Side-chain replacements in an antibody Fv against pro-resilin-like 113

The target was pro-resilin-like 113 from the crustacean group Pleocyemata, and the sequence used may be a single domain of the protein. The binding site lay mostly on its beta strands, which offered hydrophobic, aromatic and charged side chains, and extended to its arginine-rich C-terminal tail.

Target sequence: MIAPAAYEYQYGVLDDESGNDFGHEESRNDQATSGRYYVLLPDGRVQTVLYSVNGEEGFVADVSYARRR

Starting Fv, heavy and light chains: VH: QVQLQESGPGLVKPSETLSLTCTVSGYSDPLFPSEGWIRQPPGKGLEWIGSILSDESTEYNPSLKTRVTISVDTSKNQFSLKLSSVTAADTAVYYCARIDFYPDESRGRSLTAKYIWGQGTMVTVSS VL: QSALTQPPSASGSPGQSVTISCTGTSSDVRLWDYMSWYQQHPGKAPKLMIYEVSKRPSGVPDRFSGSKSGNTASLTVSGLQAEDEADYYCSSLKGVTTMVFGGGTKLTVL

Predicted complex (target, then binder):
Amino acid sequence: MIAPAAYEYQYGVLDDESGNDFGHEESRNDQATSGRYYVLLPDGRVQTVLYSVNGEEGFVADVSYARRR
Amino acid sequence: QVQLQESGPGLVKPSETLSLTCTVSGYSDPLFPSEGWIRQPPGKGLEWIGSILSDESTEYNPSLKTRVTISVDTSKNQFSLKLSSVTAADTAVYYCARIDFYPDESRGRSLTAKYIWGQGTMVTVSS
Amino acid sequence: QSALTQPPSASGSPGQSVTISCTGTSSDVRLWDYMSWYQQHPGKAPKLMIYEVSKRPSGVPDRFSGSKSGNTASLTVSGLQAEDEADYYCSSLKGVTTMVFGGGTKLTVL
């Protein structure tokens, strides 16, 4: 028997030398997992991904793009 | 601080196009904004109309999307709404809104949102 | 149709606490970290009272608090005052573009 998972974490990087800028967070309570991240892409767009794994829907992700202003 | 102001005609004839502009003033430095429109018919609830991102991609309320166009004019710091083929059911207070997304350094750069609303403008659809 | 369900009305006497619920479908689990609550007095624009489930903007009294459990977000107004009589809307973001609103709750202070 494995105990129900319960956790959350977040991390990010901002590093001018490499040009990296990203942030990620995730949480889980038993069978429900959700998270989101953004990443600055080489072409200057910011990609944002919102995802979840819960019940009958399985894994679902929503991906959006925007330009930094 | 960012401020939003709606402008446009307060009276629109049935079957014509409702056209509003939101002027953005002030300063913010978000990772990116999302800009959009919400309306509220008299005595009723808030209804999201649609939003536009800084790459000009749009999302529209499915119940309205065949009649809605949202656009941005970055040279004037404006974004706009056009709603075609209006009827009396489109009479409402129209709000522009902007969501500025920032990384929250205290939470590992998780995104946080700052919400900005205009004051609203009444648009009546009548002959 | 609204994806967020609120009771159409709620009431309490001065000094009491009232909780307004906002219930989503299970498919909307992704919404709940951006849950917001707005207060709206007649003829006025909505005012943000709670964002990101439980955070208060500057200037909002601490007698307004927010929480979530499962598919339900809640706004609690403690120490009710006459000025708290207003419509209250829950709202969330789906992704970074789509705003979702509850149908609204009319709070009456008796």
């Amino acid at each position: 028997m494995i105990a129900p998972a319960a956790y959350e974490y977040q991390y990010g990087v901002l590093d001018d030398e490499s040009g990296n800028d990203f942030g990620h967070e995730e949480s889980r309570n038993d069978q429900a997992t959700s998270g989101r991240y953004y990443v600055l892409l080489p072409d200057g767009r910011v990609q944002t991904v919102l995802y979840s794994v819960n019940g009958e829907e399985g894994f679902v992700a929503d991906v959006s793009y925007a330009r930094r202003r | 601080q960012v401020q939003l102001q709606e402008s446009g005609p307060g009276l629109v004839k049935p079957s014509e196009t409702l056209s509003l502009t939101c002027t953005v003033s002030g300063y913010s430095d978000p990772l990116f904004p999302s800009e959009g429109w919400i309306r509220q018919p008299p005595g009723k609830g808030l209804e999201w109309i649609g939003s536009i991102l800084s790459d000009e991609s749009t999302e529209y309320n499915p119940s309205l999307k065949t009649r809605v166009t949202i656009s941005v004019d970055t040279s004037k710091n404006q974004f706009s709404l056009k709603l075609s083929s209006v009827t009396a059911a489109d009479t409402a207070v129209y709000y522009c809104a902007r969501i500025d997304f920032y990384p929250d350094e205290s939470r590992g750069r998780s995104l946080t949102a700052k919400y900005i609303w205009g004051q609203g403008t009444m648009v009546t659809v009548s002959s | 149709q609204s994806a967020l369900t609120q009771p159409p009305s709620a009431s309490g006497s001065p000094g009491q606490s009232v909780t307004i619920s906002c219930t989503g479908t299970s498919s909307d689990v992704r919404l709940w970290d951006y849950m917001s609550w707005y207060q709206q007095h007649p003829g006025k624009a909505p005012k943000l009272m709670i964002y990101e489930v439980s955070k208060r903007p500057s200037g909002v009294p601490d007698r307004f608090s927010g929480s979530k459990s499962g598919n339900t977000a809640s706004l609690t107004v403690s120490g009710l005052q006459a000025e708290d009589e207003a419509d209250y809307y829950c709202s969330s973001l789906k992704g970074v573009t789509t705003m979702v609103f509850g149908g609204g709750t009319k709070l009456t202070v008796l």

All structures and effects on binding described here were computed, and none was measured. Residues are numbered sequentially along each chain, without an antibody numbering scheme.

In the starting model, heavy CDR-H1 and CDR-H2 lay by the target's tail, CDR-H3 reached from target Gly12 to Tyr38, and light CDR-L1 sat near target Arg36 and Leu50. Each mutant was compared with the baseline, the best design up to that point, and a replacement was carried forward only where stated.

Mutant 1. Light M35L replaced a CDR-L1 methionine that had no consistent contact with the target. Predicted binding was unchanged. Leucine did not engage the target either, which probably explains the tolerance, although some contacts shifted elsewhere.

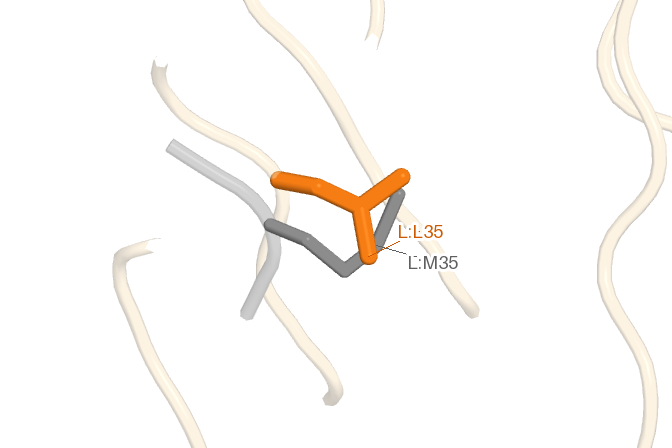
Light M35L is shown with the old side chain gray and the new one orange; target residues, blue in close-ups, are too distant to appear here. These views use one predicted model apiece and draw its polar contacts as dashes; the text follows the consensus of the predictions, so the two can differ.

Mutant 2. Heavy R109S shortened a CDR-H3 arginine that lay along target Gly12, Val13 and Leu14, formed a salt bridge with Asp21 and hydrogen-bonded to Tyr38. The replacement was predicted to weaken binding. Serine only grazed target Glu25, and nearby heavy Arg107 lost its salt bridge to that residue. Serine presumably lacked the reach and charge to take over the arginine's interactions.

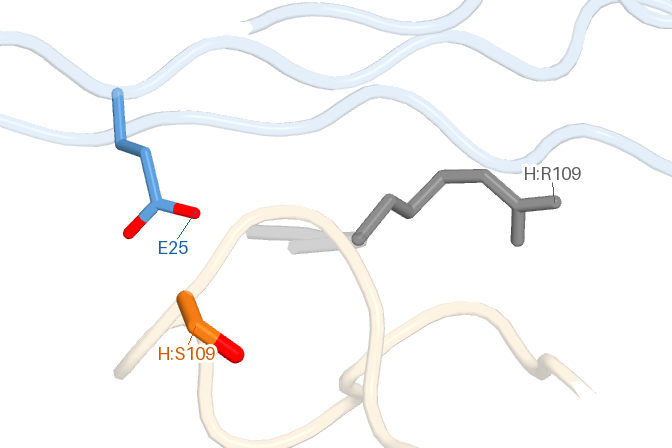
Heavy R109S with target Glu25, the old binder superimposed on the new pose.

Mutant 3. Heavy S110K put lysine in place of a CDR-H3 serine that rested against target Glu25. The mutant ranked level with the baseline. Lysine formed a salt bridge with Glu25 while heavy Arg107 lost its own, so the glutamate may simply have traded one positive partner for another.

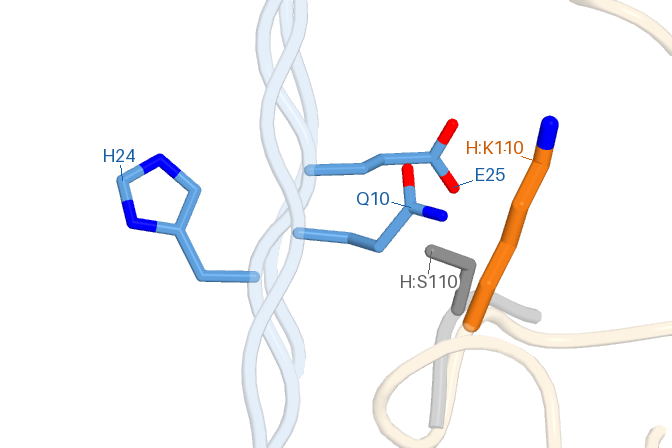
Heavy S110K with target Gln10, His24 and Glu25.

Mutant 4. Heavy R109H substituted histidine for the arginine that linked target Asp21, Tyr38 and the Gly12 to Leu14 stretch. Predicted binding was reduced. Histidine touched and hydrogen-bonded to target Glu25 but kept none of the original partners. A shorter, mostly neutral ring apparently could not span the same surface.

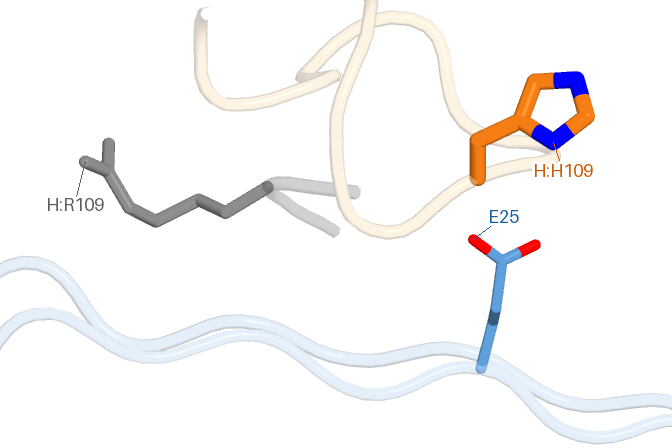
Heavy R109H with target Glu25, the old binder overlaid on the new pose.

Mutant 5. Heavy G108I added a branched side chain to a CDR-H3 glycine whose backbone hydrogen-bonded to that of target Gly12. The result was a predicted loss. Isoleucine met target Gln10 and Tyr11, but the backbone bond disappeared, as did the contacts of heavy Arg107 and Ser110 with target Glu25. Glycine's small size or flexibility may have helped the loop settle against the strands.

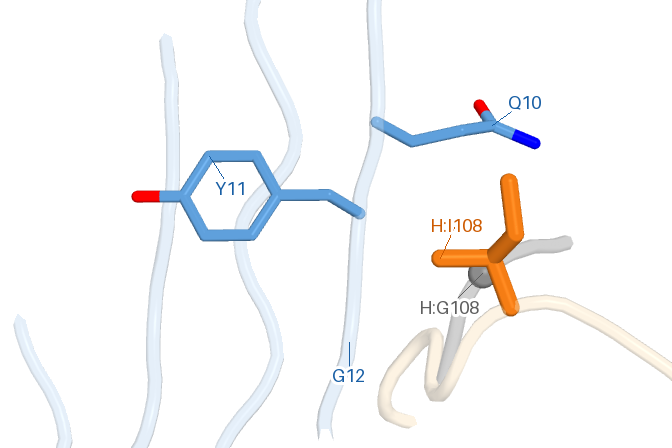
Heavy G108I with target Gln10, Tyr11 and Gly12.

Mutant 6. Heavy L53V trimmed a CDR-H2 leucine that touched target Ala66. Predicted binding was improved, and this mutant became the baseline. Valine kept the Ala66 contact, heavy Ser54 joined it there, and heavy Glu56 gained a salt bridge with target Arg67. The smaller side chain plausibly let the loop fit the end of the strand better, outweighing lost contacts between heavy Ser54 and target Arg69 and between light Arg30 and target Leu50 and Tyr51.

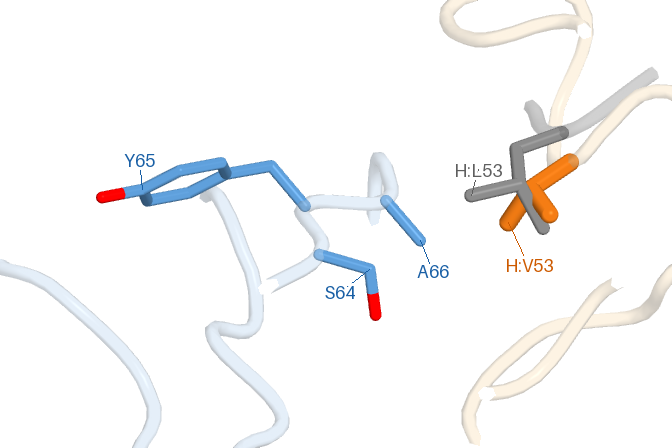
Heavy L53V with target Ser64, Tyr65 and Ala66.

Mutant 7. Light R30G removed a CDR-L1 side chain that, in the new baseline, touched target Asn54 and formed a salt bridge with Glu57. There was no clear predicted gain or loss. Glycine only brushed target Ser34, while light Trp32 came against Leu50. Either the salt bridge contributed little or the tryptophan contact made up for it.

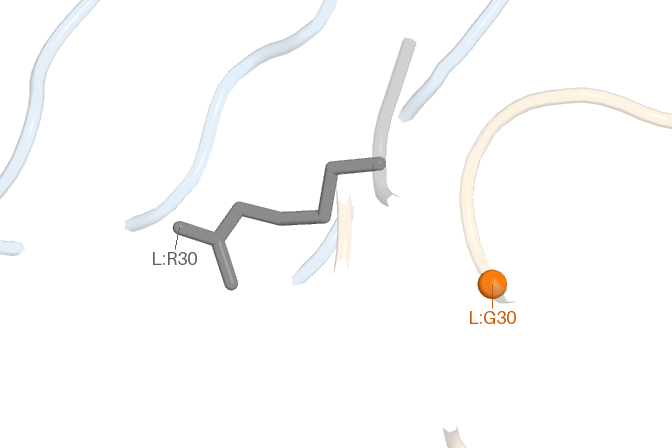
Light R30G, the old binder superimposed on the new pose, with no target residue near enough to draw.

Mutant 8. Light S26K placed a positive charge at a CDR-L1 position with no lasting target contact. Predicted binding stayed about the same. Lysine made only glancing contact with target Glu57, probably too loose for the opposite charges to matter.

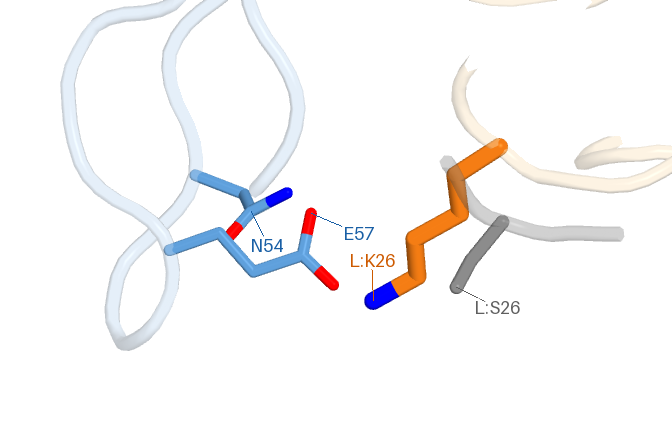
Light S26K with target Asn54 and Glu57.

Mutant 9. Light S27R replaced the next serine, which lay just within reach of target Glu57. This mutant ranked alongside the baseline. Arginine likewise only skimmed Glu57 and formed no salt bridge, suggesting that a complementary charge at the rim adds little unless it is held in place.

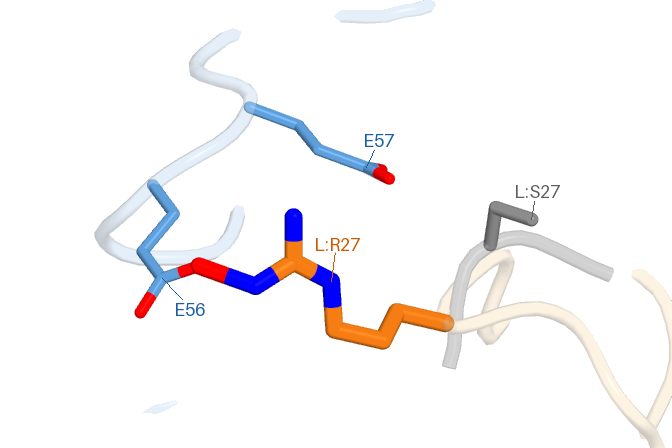
Light S27R with target Glu56 and Glu57.

Mutant 10. Heavy L111N put a polar amide in place of a CDR-H3 leucine that leaned on target Tyr38 and hydrogen-bonded through its backbone to Arg36. The replacement was predicted to destabilize the complex. Asparagine kept both contacts and added a hydrogen bond to target Thr48, but other heavy-chain contacts with target Val13, Val46 and Ala66 were lost. The new bond probably did not repay the cost of taking an amide out of water and giving up leucine's hydrophobic surface.

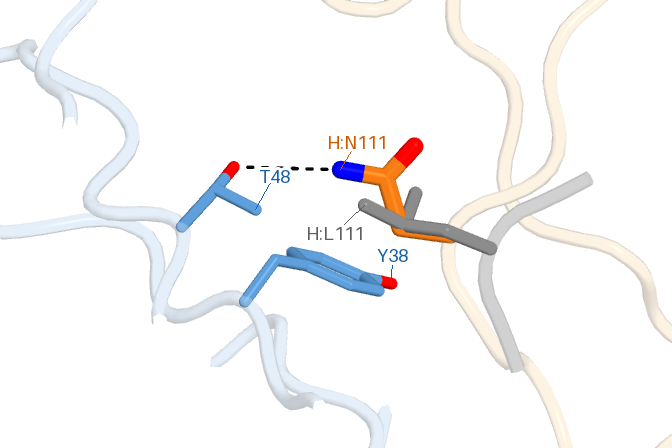
Heavy L111N with target Tyr38 and Thr48.

Mutant 11. Heavy E105Y exchanged a CDR-H3 glutamate, in marginal contact with target Leu14, for tyrosine. The mutant ranked worse. Tyrosine found no stable partner on the target, and the contacts do not explain the predicted loss.

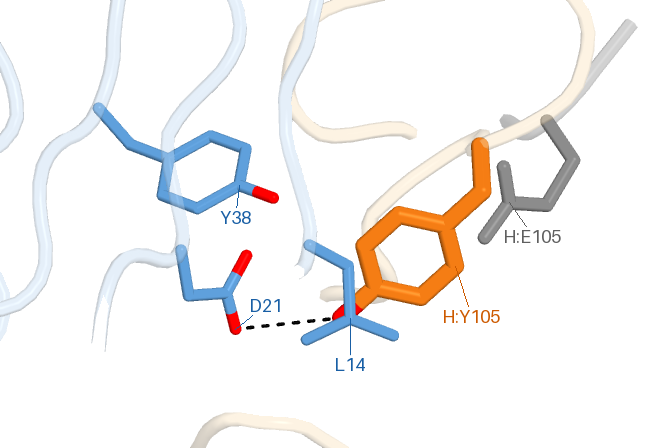
Heavy E105Y with target Leu14, Asp21 and Tyr38.

Mutant 12. Light D33F introduced phenylalanine at a CDR-L1 aspartate that sat near target Glu25. It was predicted to strengthen binding and joined heavy L53V in the baseline. The ring lay against target Ser34, Gly35, Arg36 and Leu50. Elsewhere, light Arg30 returned to target Leu50 and Tyr51, and heavy Gly108 switched its backbone hydrogen bond from target Gly12 to His24. A glycine in a strand leaves room for a flat ring, so the gain probably reflected covering that patch, relieving repulsion between the acids, or both.

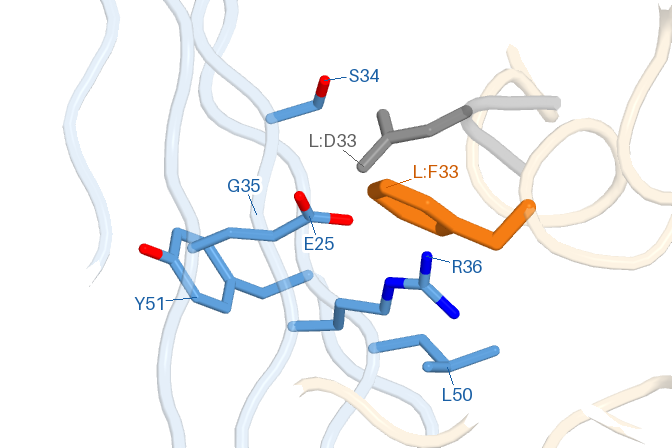
Light D33F with target Glu25, Ser34, Gly35, Arg36, Leu50 and Tyr51.

Mutant 13. Light R30A cut back an arginine that now touched target Leu50, Tyr51, Val60 and Ala61 and formed a salt bridge with Asp62. Predicted binding was unchanged. Alanine kept only faint contact with Leu50 and Asp62, and light Lys94 also lost its salt bridge to Asp62. Together with light R30G, this suggested that the arginine contributed little despite its extensive contacts.

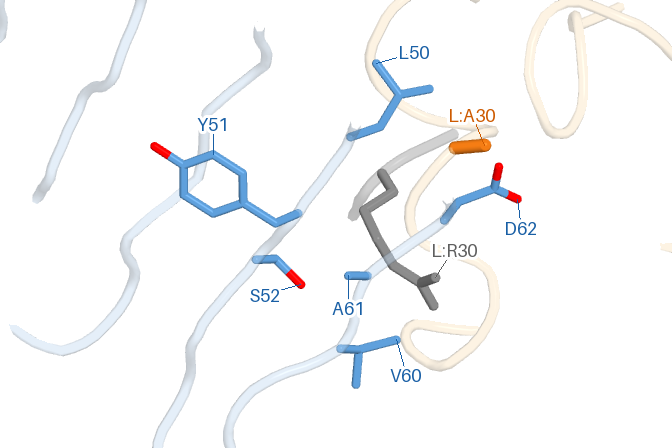
Light R30A with target Leu50, Tyr51, Ser52, Val60, Ala61 and Asp62.

Mutant 14. Heavy R109V put a short hydrophobic side chain where arginine still engaged target Gly12 to Leu14, Asp21 and Tyr38. The predicted loss was large. Valine instead met target Gln10, Tyr11 and Glu25, and took over the backbone bond to His24 from heavy Gly108. The loop seemed to have slipped along the target without the arginine to anchor it.

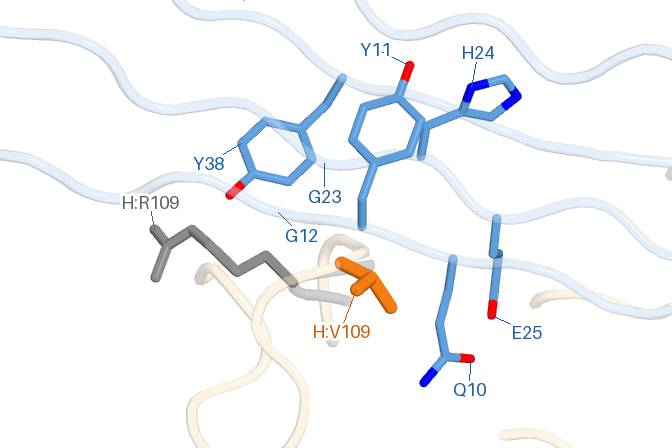
Heavy R109V with target residues including Gln10, Tyr11, His24, Glu25 and Tyr38.

Mutant 15. Heavy R109E reversed the charge of the same arginine, the partner of target Asp21. Predicted binding was greatly reduced. Like valine, glutamate moved to target Gln10 and Tyr11 and bonded to the His24 backbone, while heavy Arg107 lost its salt bridge with target Glu25. Repulsion from the target's acids may have contributed, but the missing arginine interactions were common to serine, histidine, valine and glutamate.

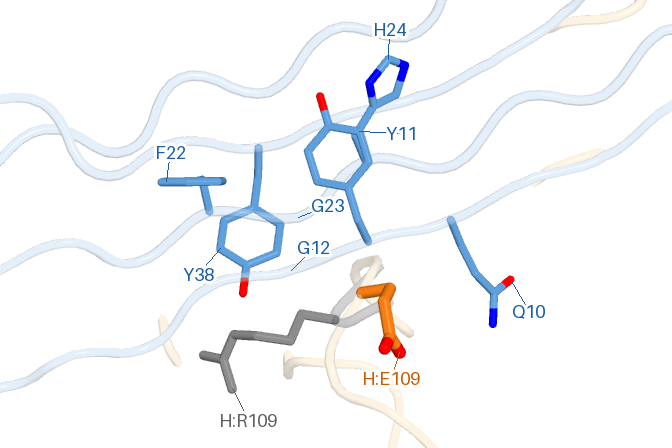
Heavy R109E with target residues including Gln10, Tyr11, Gly12, His24 and Tyr38.

Mutant 16. Heavy R107Y replaced a CDR-H3 arginine that formed a salt bridge with target Glu25 but also lay near the like-charged Arg36. The mutant ranked about equal to the baseline. Tyrosine rested against target Gln10 and Glu25 and hydrogen-bonded to the latter. These contacts and the relief of repulsion may have balanced the lost salt bridge.

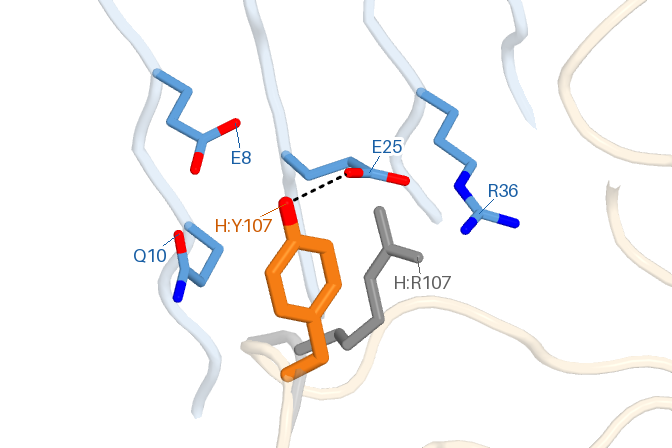
Heavy R107Y with target Glu8, Gln10, Glu25 and Arg36.

Mutant 17. Light Y34H changed a CDR-L1 tyrosine that hydrogen-bonded to target Arg36 and touched Leu50. It was predicted to weaken binding. Histidine preserved the hydrogen bond but no longer reached Leu50, and light Lys94 lost its salt bridge with target Asp62. Both contacts had also vanished with light R30A at no clear cost, so they do not fully explain the result; the larger, less polar tyrosine ring may have suited this patch better.

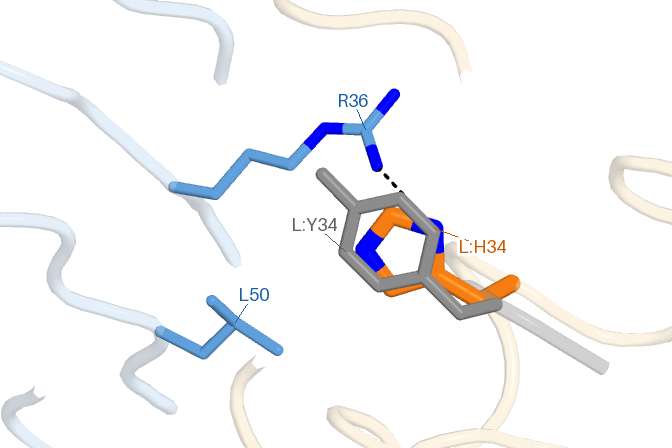
Light Y34H with target Arg36 and Leu50.

Mutant 18. Heavy P103F put an aromatic ring at a CDR-H3 proline that lightly touched target Tyr38. The replacement was predicted to destabilize the complex severely. Phenylalanine contacted target Asp21 and Tyr38, but heavy Leu31 parted from Tyr38, heavy Phe32 from target Thr48, and heavy Gly108 from the backbone of target His24. Added bulk, or the loss of proline's rigidity, probably disturbed both CDR-H3 and CDR-H1.

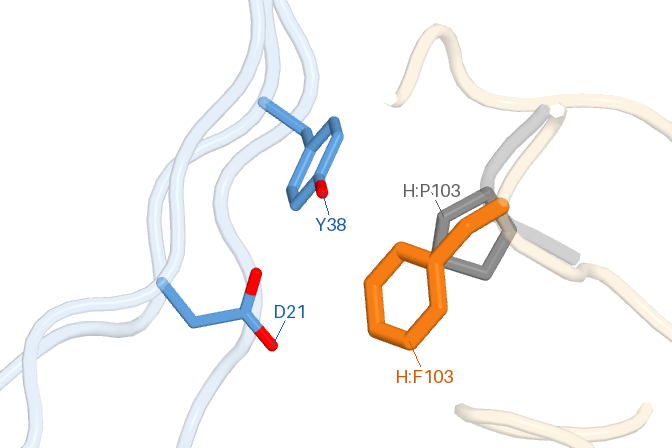
Heavy P103F with target Asp21 and Tyr38.

The best design overall was mutant 12, carrying heavy L53V and light D33F. It ranked far better than the starting Fv, and its interface was predicted with confidence.

Final Fv: VH: QVQLQESGPGLVKPSETLSLTCTVSGYSDPLFPSEGWIRQPPGKGLEWIGSIVSDESTEYNPSLKTRVTISVDTSKNQFSLKLSSVTAADTAVYYCARIDFYPDESRGRSLTAKYIWGQGTMVTVSS VL: QSALTQPPSASGSPGQSVTISCTGTSSDVRLWFYMSWYQQHPGKAPKLMIYEVSKRPSGVPDRFSGSKSGNTASLTVSGLQAEDEADYYCSSLKGVTTMVFGGGTKLTVL

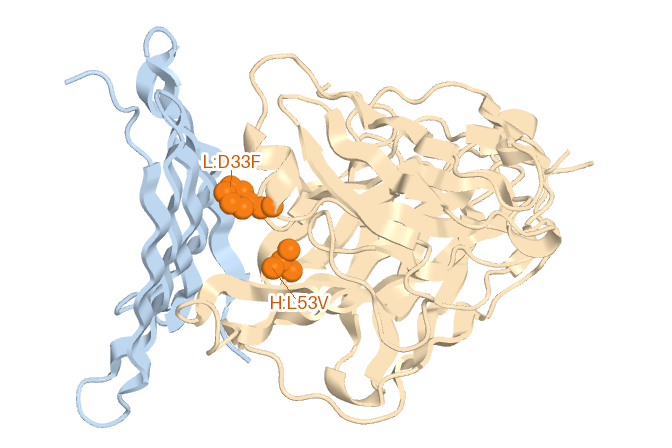
The whole final complex, with the target pale blue, the binder pale orange and the side chains from heavy L53V and light D33F as orange spheres.

Against this target, the predictions favored a CDR-H3 anchored by heavy Arg109, whose long, positive side chain reached target Asp21, Tyr38 and Gly12 to Leu14. Around it, they preferred glycine at heavy 108, proline at heavy 103, hydrophobic leucine at heavy 111 and, for unclear reasons, glutamate at heavy 105, though each was compared with only one alternative. Near target Arg36 and Leu50 they favored aromatic rings, phenylalanine at light 33 and tyrosine at light 34. Beside target Ala66 they favored a compact valine at heavy 53, with heavy Leu31 and Phe32 covering target Val46 nearby.

Light 30 tolerated small residues and heavy 107 tolerated tyrosine, while extra positive charge at light 26, light 27 or heavy 110 brought no predicted gain. The predictions argued against replacing heavy Arg109, adding bulk at heavy 103 or 108, making heavy 111 polar, or leaving an acid at light 33 beside target Glu25.